# Antibody mutations against a Planctomycetota plasmid stabilization system protein

Target sequence: MKRNAGNVQLLLTDRALADLAEIRTYTAANFGKRQSEKYLDDLESALARIKEQPDLLRHEAQFSATLQFYRVNRHLVVCDRSELAIYVLTVIHGNRDIPSRLNELAPSLADEVEILRGKL

Starting antibody Fv, with heavy (HC) and light (LC) chains each numbered sequentially: VH: QVQLVQSGAEVKKPGASVKVSCKAFGYTFRLYYIHWVRQAPGQGLEWVGWIFPFLGTTRYAQKFQGRVTMTRDTSISTAYMELSRLRSDDTAVYYCARAWDSSYMYLDSWGQGTMVTVSS VL: DIQMTQSPSSVSASVGDRVTIACQASQYISNYLNWYQQRPGKAPQLLIYKATTLQSGVPSRFSGSGSGTDFTLTINSLQPEDFATYYCQQDATNSLTFGGGTKLEIK

Co-folded model of the target and the binder:
């Protein structure tokens, strides 16, 4: 059975939404409102590209055995990709200890994905 | 203060289209879902669909699939709902409302409503 | 779609009364149940989400209970401003549905 990549749903966890809000606030405070809006535009465009072309997602063995990643400027978009949906789990600054942060979030992200899967 | 302000009342003939706007104030527009809910005179509430402005992605109630289009313009923090091929039973107040939580979609702020009257 | 059945469809009560409104889902929805108040001529307002959590700014005389298929909104010591129509709404699926409403009238 062949999959049509254009039919894949892209869903954000509440963690990912909170990360986007935090990025907006941080960028506005440190680089100004115009740069903050530009950065959100870049993130929006990146998620649109991921939805259209899921194969842009990369495996990064140093961070995770199974999750896939997409770099946007200084941040990493972290995704769990399934046949029917791409779950945007979190958006993490590249300077963070990525494996440690992912381990910290794993229980709550697993719960959020299960909720979202039930609503597909 | 969070506020959703909708466009004014519309009177349309059967077969026409209507486009209702919903302008957001006091929060980060593109990071909250915008739902549309309608209420026929003397009747209960009926969900029409949602748009997630950050991605422009939508979900429509099956009843409206093929007749409704939800869009947004993030530069002016405005969501739109267009309903085509109008008929008399589309006469209703149309509300926009926002939801933060992608897993739990409770509507925590509502617009004032837009009366759409469809008559010959 | 999940059907939401509210009862009663209307109720008459006096200031100070305790009122209970029921909402039943056609299938299991866990705690994916929200309550709204709609005063005449106004937009609905969120009262309770996740079945039992009070929205910020909502008086403590409102409470929600239940899980699964059977849910209850309770108003303790009814006030004049509580005379309105109340709706339950499920968000367990990708097709949100509302109950038919319960009109609370002054006796």
């Amino acid at each position: 059975m062949k999959r049509n990549a254009g039919n894949v749903q892209l869903l954000l966890t509440d963690r990912a939404l909170a990360d986007l809000a935090e990025i907006r606030t941080y960028t506005a405070a440190n680089f100004g409102k115009r740069q903050s809006e530009k950065y959100l535009d870049d993130l929006e465009s990146a998620l649109a590209r991921i939805k259209e072309q899921p194969d842009l997602l990369r495996h990064e063995a140093q961070f995770s055995a199974t999750l896939q990643f997409y770099r946007v400027n200084r941040h990493l978009v972290v995704c769990d990709r399934s046949e029917l949906a791409i779950y945007v789990l979190t958006v993490i600054h590249g300077n963070r200890d990525i494996p440690s942060r992912l381990n910290e979030l794993a229980p709550s992200l697993a719960d959020e994905v299960e909720i979202l899967r039930g609503k597909l | 203060q969070v506020q959703l302000v909708q466009s004014g009342a519309e009177v349309k003939k059967p077969g026409a289209s209507v486009k209702v706007s919903c302008k957001a104030f006091g929060y980060t527009f593109r990071l909250y879902y915008i739902h549309w809910v309608r209420q026929a005179p003397g009747q209960g509430l009926e969900w029409v669909g949602w748009i997630f402005p950050f991605l422009g992605t939508t979900r429509y109630a099956q009843k409206f699939q093929g007749r409704v289009t939800m869009t947004r313009d993030t530069s002016i923090s405005t969501a739109y709902m267009e309903l085509s091929r109008l008929r008399s039973d589309d006469t209703a107040v149309y509300y926009c409302a926002r939801a933060w939580d992608s897993s739990y979609m409770y509507l925590d702020s509502w617009g004032q409503g837009t009366m759409v009257t469809v008559s010959s | 779609d999940i059907q939401m059945t509210q009862s009663p469809s209307s109720v008459s009560a006096s200031v100070g009364d305790r009122v209970t409104i029921a909402c039943q889902a056609s299938q299991y929805i866990s705690n994916y149940l929200n309550w709204y108040q709609q005063r005449p001529g106004k937009a609905p307002q969120l009262l309770i989400y996740k079945a039992t959590t009070l929205q910020s700014g909502v008086p403590s005389r409102f409470s929600g209970s239940g899980s699964g298929t059977d849910f209850t909104l309770t108003i303790n010591s009814l006030q004049p401003e509580d005379f309105a129509t109340y709706y339950c709404q499920q968000d367990a699926t990708n097709s949100l549905t509302f109950g038919g409403g319960t009109k609370l009238e002054i006796k």

Every structure and effect on binding described here is a computed prediction, not a measurement.

## HC Arg30 and Ser102

Q: Is the double mutant HC R30Y and S102N predicted to bind worse than its parent, the starting sequence?

A: Yes, worse. In the parent, HC Arg30 forms salt bridges with target Glu37, Asp41 and Glu44 and rests against Leu40, while HC Ser102 hydrogen-bonds to target Asp14 and the Leu12 backbone. The mutant cannot be placed reliably on the target, so its contacts are unknown. Removing a positive charge from three carboxylates is plausibly costly, but the two mutations cannot be judged separately. Neither is kept.

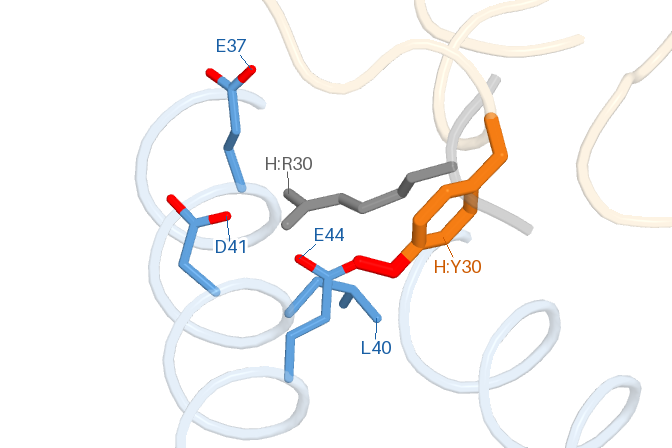
HC R30Y, with the old side chain in gray, the new one in orange, and target Glu37, Leu40, Asp41 and Glu44 in blue. Here and below, any dashes link polar atoms that lie close in one sampled model; the text follows the consensus of the predictions, so the two can differ.

## The loops around target Lys119 and Leu17

Q: Is LC A92R predicted to gain or lose affinity for the target?

A: Likely to gain, and by a lot. Both Ala92 and Arg92, in CDR-L3, only graze target Lys119. Elsewhere, HC Trp100 gains contacts with target Asp14 and the HC Ser102 backbone bonds to target Lys119, while hydrogen bonds to target Gln9 and Leu12 disappear. These exchanges do not clearly explain so large a gain. This mutant becomes the parent sequence.

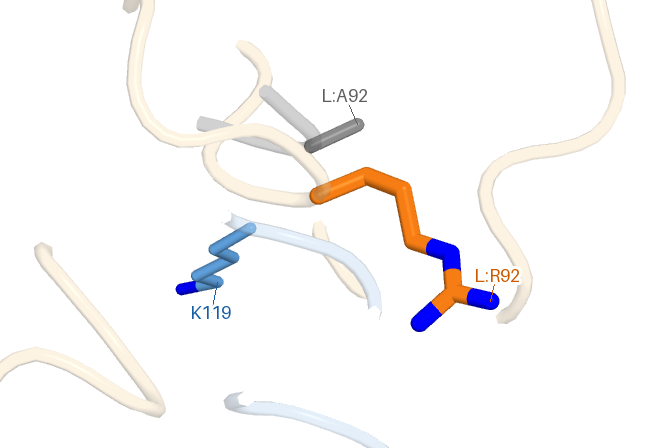
LC A92R beside target Lys119.

Q: In the computational model, do HC F52V and LC D91Q together tighten or loosen the complex?

A: They loosen it. HC Phe52 in CDR-H2 lies against target Leu17, whereas the smaller valine makes no lasting contact. HC Trp100 also loses hold of target Leu17 and Asp14. LC Gln91 keeps the aspartate's backbone hydrogen bond to target Lys119 and adds another bond to it. Lost hydrophobic packing may outweigh the polar gains, though neither mutation is tested alone. Both are dropped.

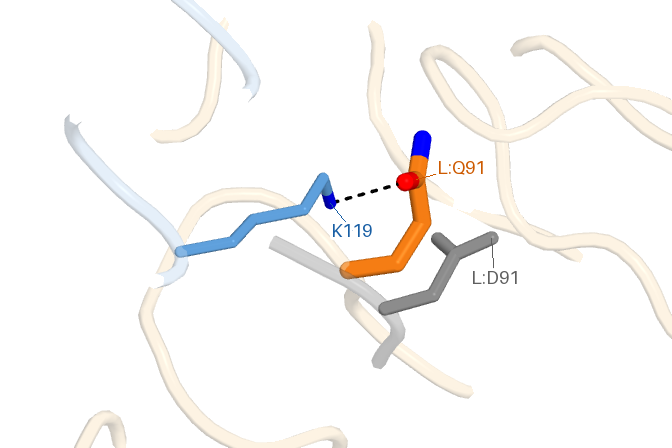
LC D91Q beside target Lys119.

## CDR-H3 position 100

Q: Is HC W100Y expected to bind worse than the parent sequence?

A: No, they are comparable. HC Trp100 hydrogen-bonds to target Asp14 and covers Asp14, Leu17 and Ala18. Tyrosine holds none of these contacts, but HC Ser102 gains hydrogen bonds to target Leu12 and Asp14, which may compensate. The parent is unchanged.

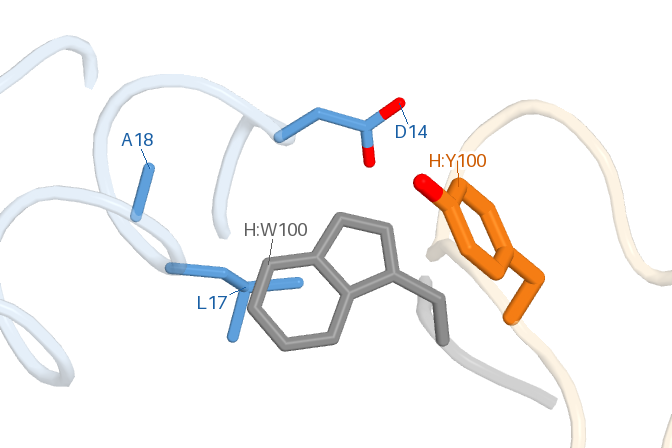
HC W100Y with target Asp14, Leu17 and Ala18.

Q: Should we expect HC W100R to gain or lose affinity?

A: A large gain is predicted. Arginine gives up the tryptophan's contacts and merely brushes target Leu17. HC Ser102 bonds to target Leu12 and Asp14, and HC Arg30 settles against target Asp41. Tyrosine brings those same Ser102 bonds without a net benefit, so they are unlikely to be the whole explanation. A positive charge near target Asp14 may help, although no salt bridge appears here. W100R joins LC A92R in the parent sequence.

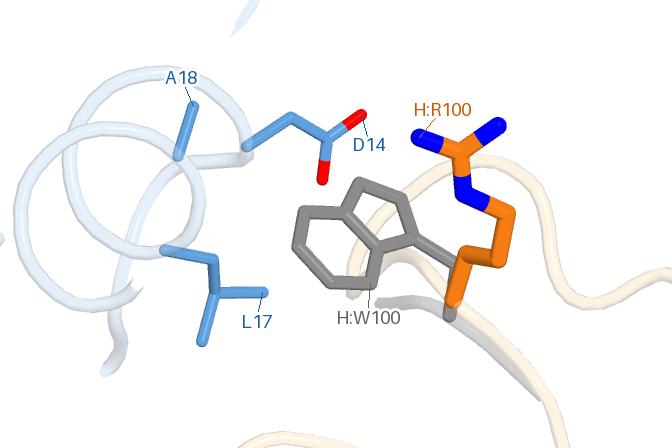
HC W100R with target Asp14, Leu17 and Ala18.

Q: Does HC R100M tighten or loosen the modelled complex?

A: It loosens it. Methionine is long and flexible like arginine, but uncharged, and finds no stable partner where arginine skims target Leu17. HC Ser102 gains a bond to target Asp14, while HC Arg30 loses its packing against target Asp41. This fits the inference that charge matters more than bulk at HC position 100. Arginine stays.

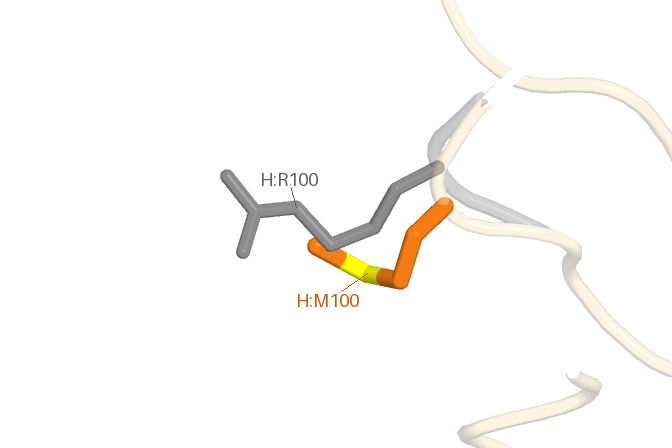
HC R100M, with no target residue near enough to be drawn.

## CDR-L3 and CDR-H3, facing target Lys119 and Asp14

Q: Is LC N94I predicted to be a worse binder than the parent sequence?

A: No, they are about equal. LC Asn94 leans on target Lys119 and hydrogen-bonds to its backbone. Isoleucine keeps the packing and makes a backbone-to-backbone bond, which needs no polar side chain. The mutation is not carried forward.

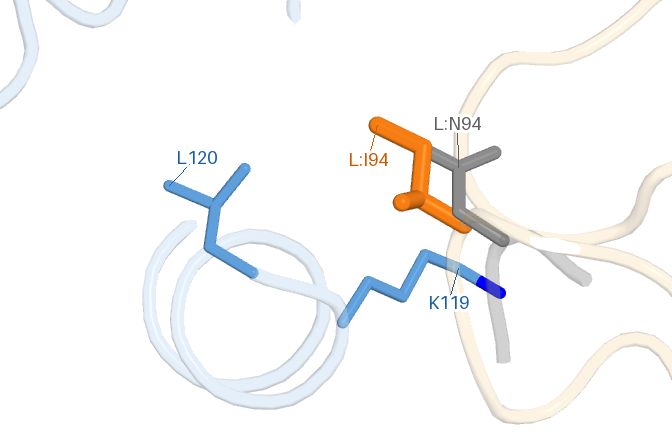
LC N94I with target Lys119 and Leu120.

Q: Is HC D101E predicted to gain or lose affinity?

A: A loss is predicted. HC Asp101 presses against target Asp14, putting two negative charges together, and glutamate preserves both the contact and the repulsion. HC Ser102 gains a bond to target Asp14, and HC Arg30 loses packing against target Asp41. The longer acid may be harder to accommodate, but the contacts do not settle why. The parent stands.

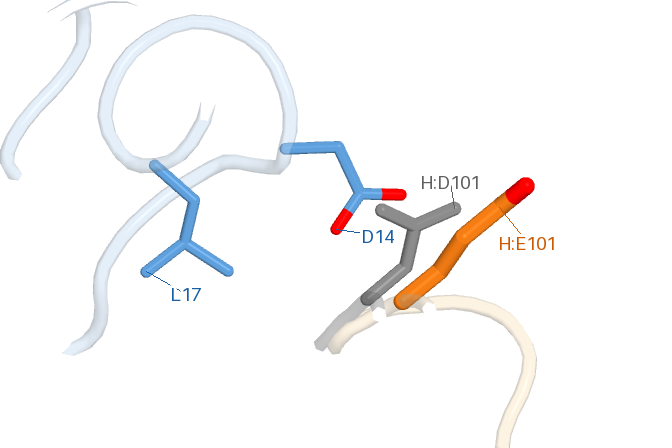
HC D101E with target Asp14 and Leu17.

Q: In the model, does LC N94S make the complex tighter or looser?

A: Neither; predicted binding is about the same. Serine still touches target Lys119 but lacks the asparagine's hydrogen bond to its backbone. That bond therefore seems to contribute little. The parent keeps LC Asn94.

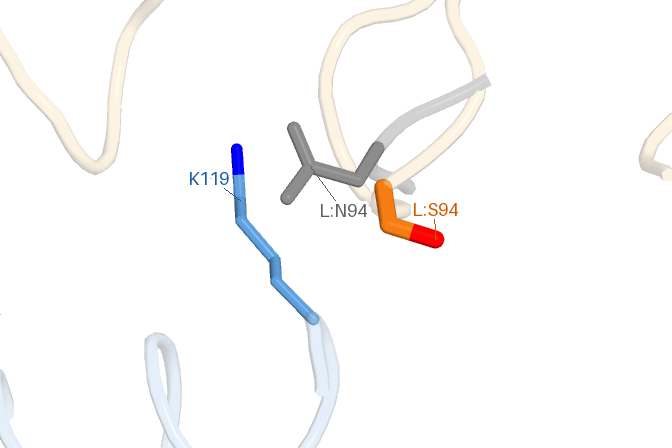
LC N94S beside target Lys119.

Q: Is the mutant with HC D101S and S102E expected to bind worse than the parent sequence?

A: No, better. HC Ser101 offers target Asp14 a hydrogen bond in place of a like charge. HC Glu102 gives up the serine's bonds to target Leu12 and Asp14 and only skims Leu11, Leu116 and Lys119. Further along the loop, HC Tyr104 now packs against target Ile115 and HC Met105 against target Lys119, although HC Arg30 and Ser103 lose some contacts. Relief of repulsion is a reasonable explanation, but the credit belongs to the pair. Both enter the parent sequence.

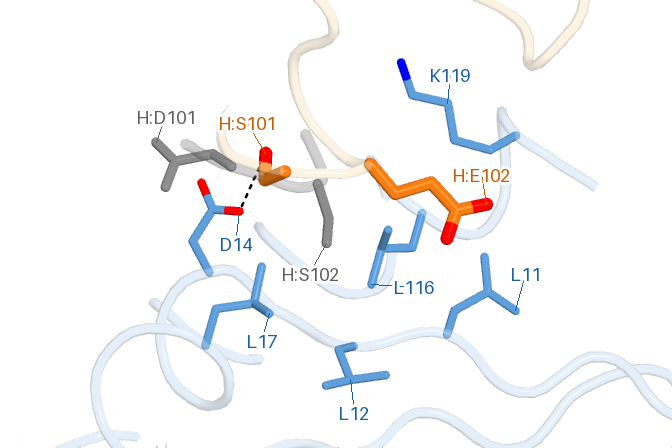
HC D101S and S102E with target Leu11, Leu12, Asp14, Leu17, Leu116 and Lys119.

## The heavy chain along the target's helices

Q: Are HC L55F and S103P together expected to gain or lose affinity?

A: Likely to lose a great deal. In the parent, HC Leu55 in CDR-H2 fits against target Glu44 and Leu47, and the HC Ser103 backbone bonds to target Lys119. The mutant has no trustworthy bound structure. Phenylalanine could crowd the helix, and proline, with its restricted backbone and missing amide hydrogen, could distort CDR-H3. Either or both may be responsible, and neither is kept.

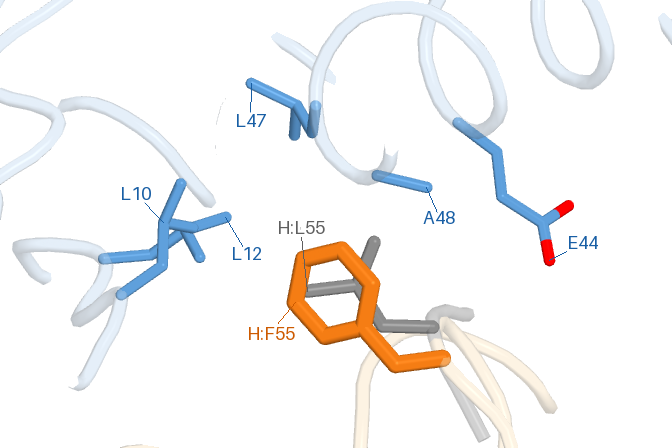
HC L55F with target Leu10, Leu12, Glu44, Leu47 and Ala48.

Q: Does HC T28S tighten or loosen the computed complex?

A: Neither. At this CDR-H1 position, threonine and serine both touch target Arg24 and hydrogen-bond to it, suggesting that the methyl group is dispensable. HC Arg30 regains a bond to the target Glu37 backbone, with no evident benefit. The parent retains threonine.

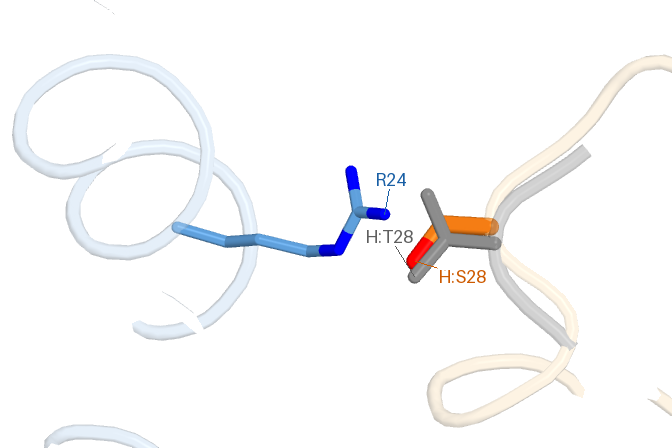
HC T28S beside target Arg24.

Q: Is the mutant with HC R30I and S101N predicted to bind worse than the parent sequence?

A: Yes, worse. HC Ile30 hardly reaches target Leu40 and cannot replace the arginine's salt bridges to Glu37, Asp41 and Glu44. The framework residue HC Arg72 also loses its bridge to target Glu44. HC Asn101 keeps the hydrogen bond to target Asp14, and HC Arg100 gains a salt bridge there. The contacts point toward R30I, though the pairing prevents a firm assignment. Both are dropped.

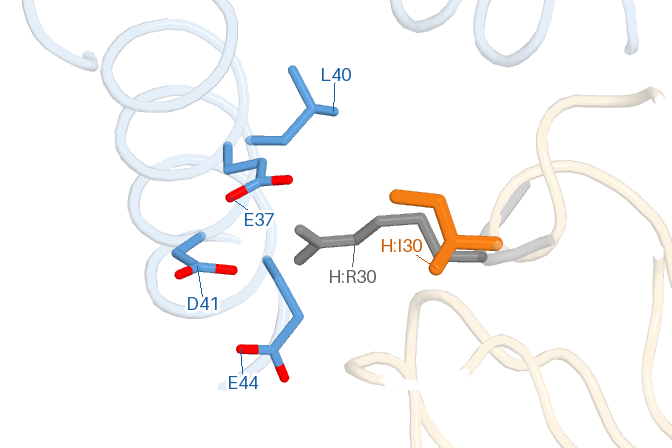
HC R30I with target Glu37, Leu40, Asp41 and Glu44.

Q: Is HC R30F alone predicted to gain or lose affinity?

A: Likely to lose it. Phenylalanine packs against target Arg24 and Leu40, but the HC Arg30 salt bridges vanish, as does the one between HC Arg72 and target Glu44. This single mutation suggests that hydrophobic contact cannot replace charge pairing at this acidic patch, consistent with the double mutants carrying tyrosine or isoleucine here. Arginine stays.

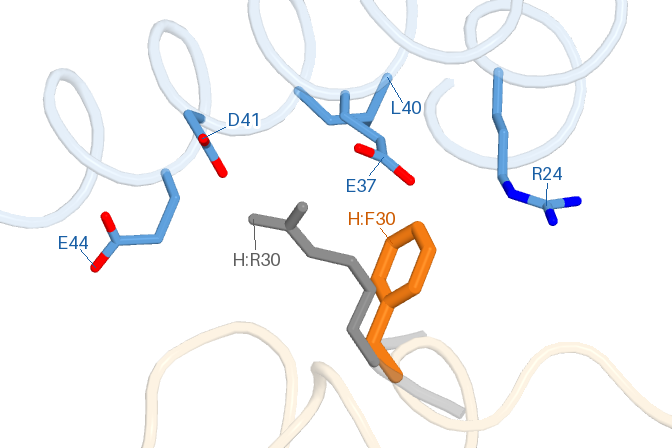
HC R30F with target Arg24, Glu37, Leu40, Asp41 and Glu44.

## The whole interface

The best design carries LC A92R with HC W100R, D101S and S102E, and is predicted to bind far better than the start, with a confidently modelled interface.

Its sequence: VH: QVQLVQSGAEVKKPGASVKVSCKAFGYTFRLYYIHWVRQAPGQGLEWVGWIFPFLGTTRYAQKFQGRVTMTRDTSISTAYMELSRLRSDDTAVYYCARARSESYMYLDSWGQGTMVTVSS VL: DIQMTQSPSSVSASVGDRVTIACQASQYISNYLNWYQQRPGKAPQLLIYKATTLQSGVPSRFSGSGSGTDFTLTINSLQPEDFATYYCQQDRTNSLTFGGGTKLEIK

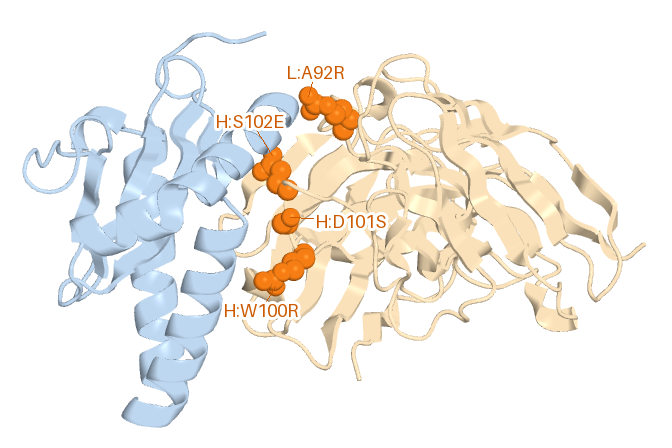
The final complex, with the target in pale blue, the binder in pale orange, and side chains that differ from the start as orange spheres.

The predictions favor positive charge facing the target's acidic helix, with HC Arg30 pairing with Glu37, Asp41 and Glu44, and HC Arg72 with Glu44. Alongside, hydrophobic HC Leu31, Phe52, Phe54 and Leu55 cover a leucine-rich target surface. Near target Asp14, they favor arginine at HC 100 and a neutral hydrogen-bonding residue at HC 101, with serine tested there together with HC Glu102.

Target Ile115 is met by the aromatic HC Tyr104 and LC Tyr32, and target Lys119 by packing and backbone hydrogen bonds from CDR-H3 and CDR-L3. Arginine is strongly favored over alanine at LC 92, for reasons the contacts leave unclear. HC 28 tolerates serine, and LC 94 tolerates serine or isoleucine.

The predictions argue against uncharged replacements for HC Arg30 or Arg100, an acid at HC 101, and the combinations HC F52V with LC D91Q and, especially, HC L55F with S103P.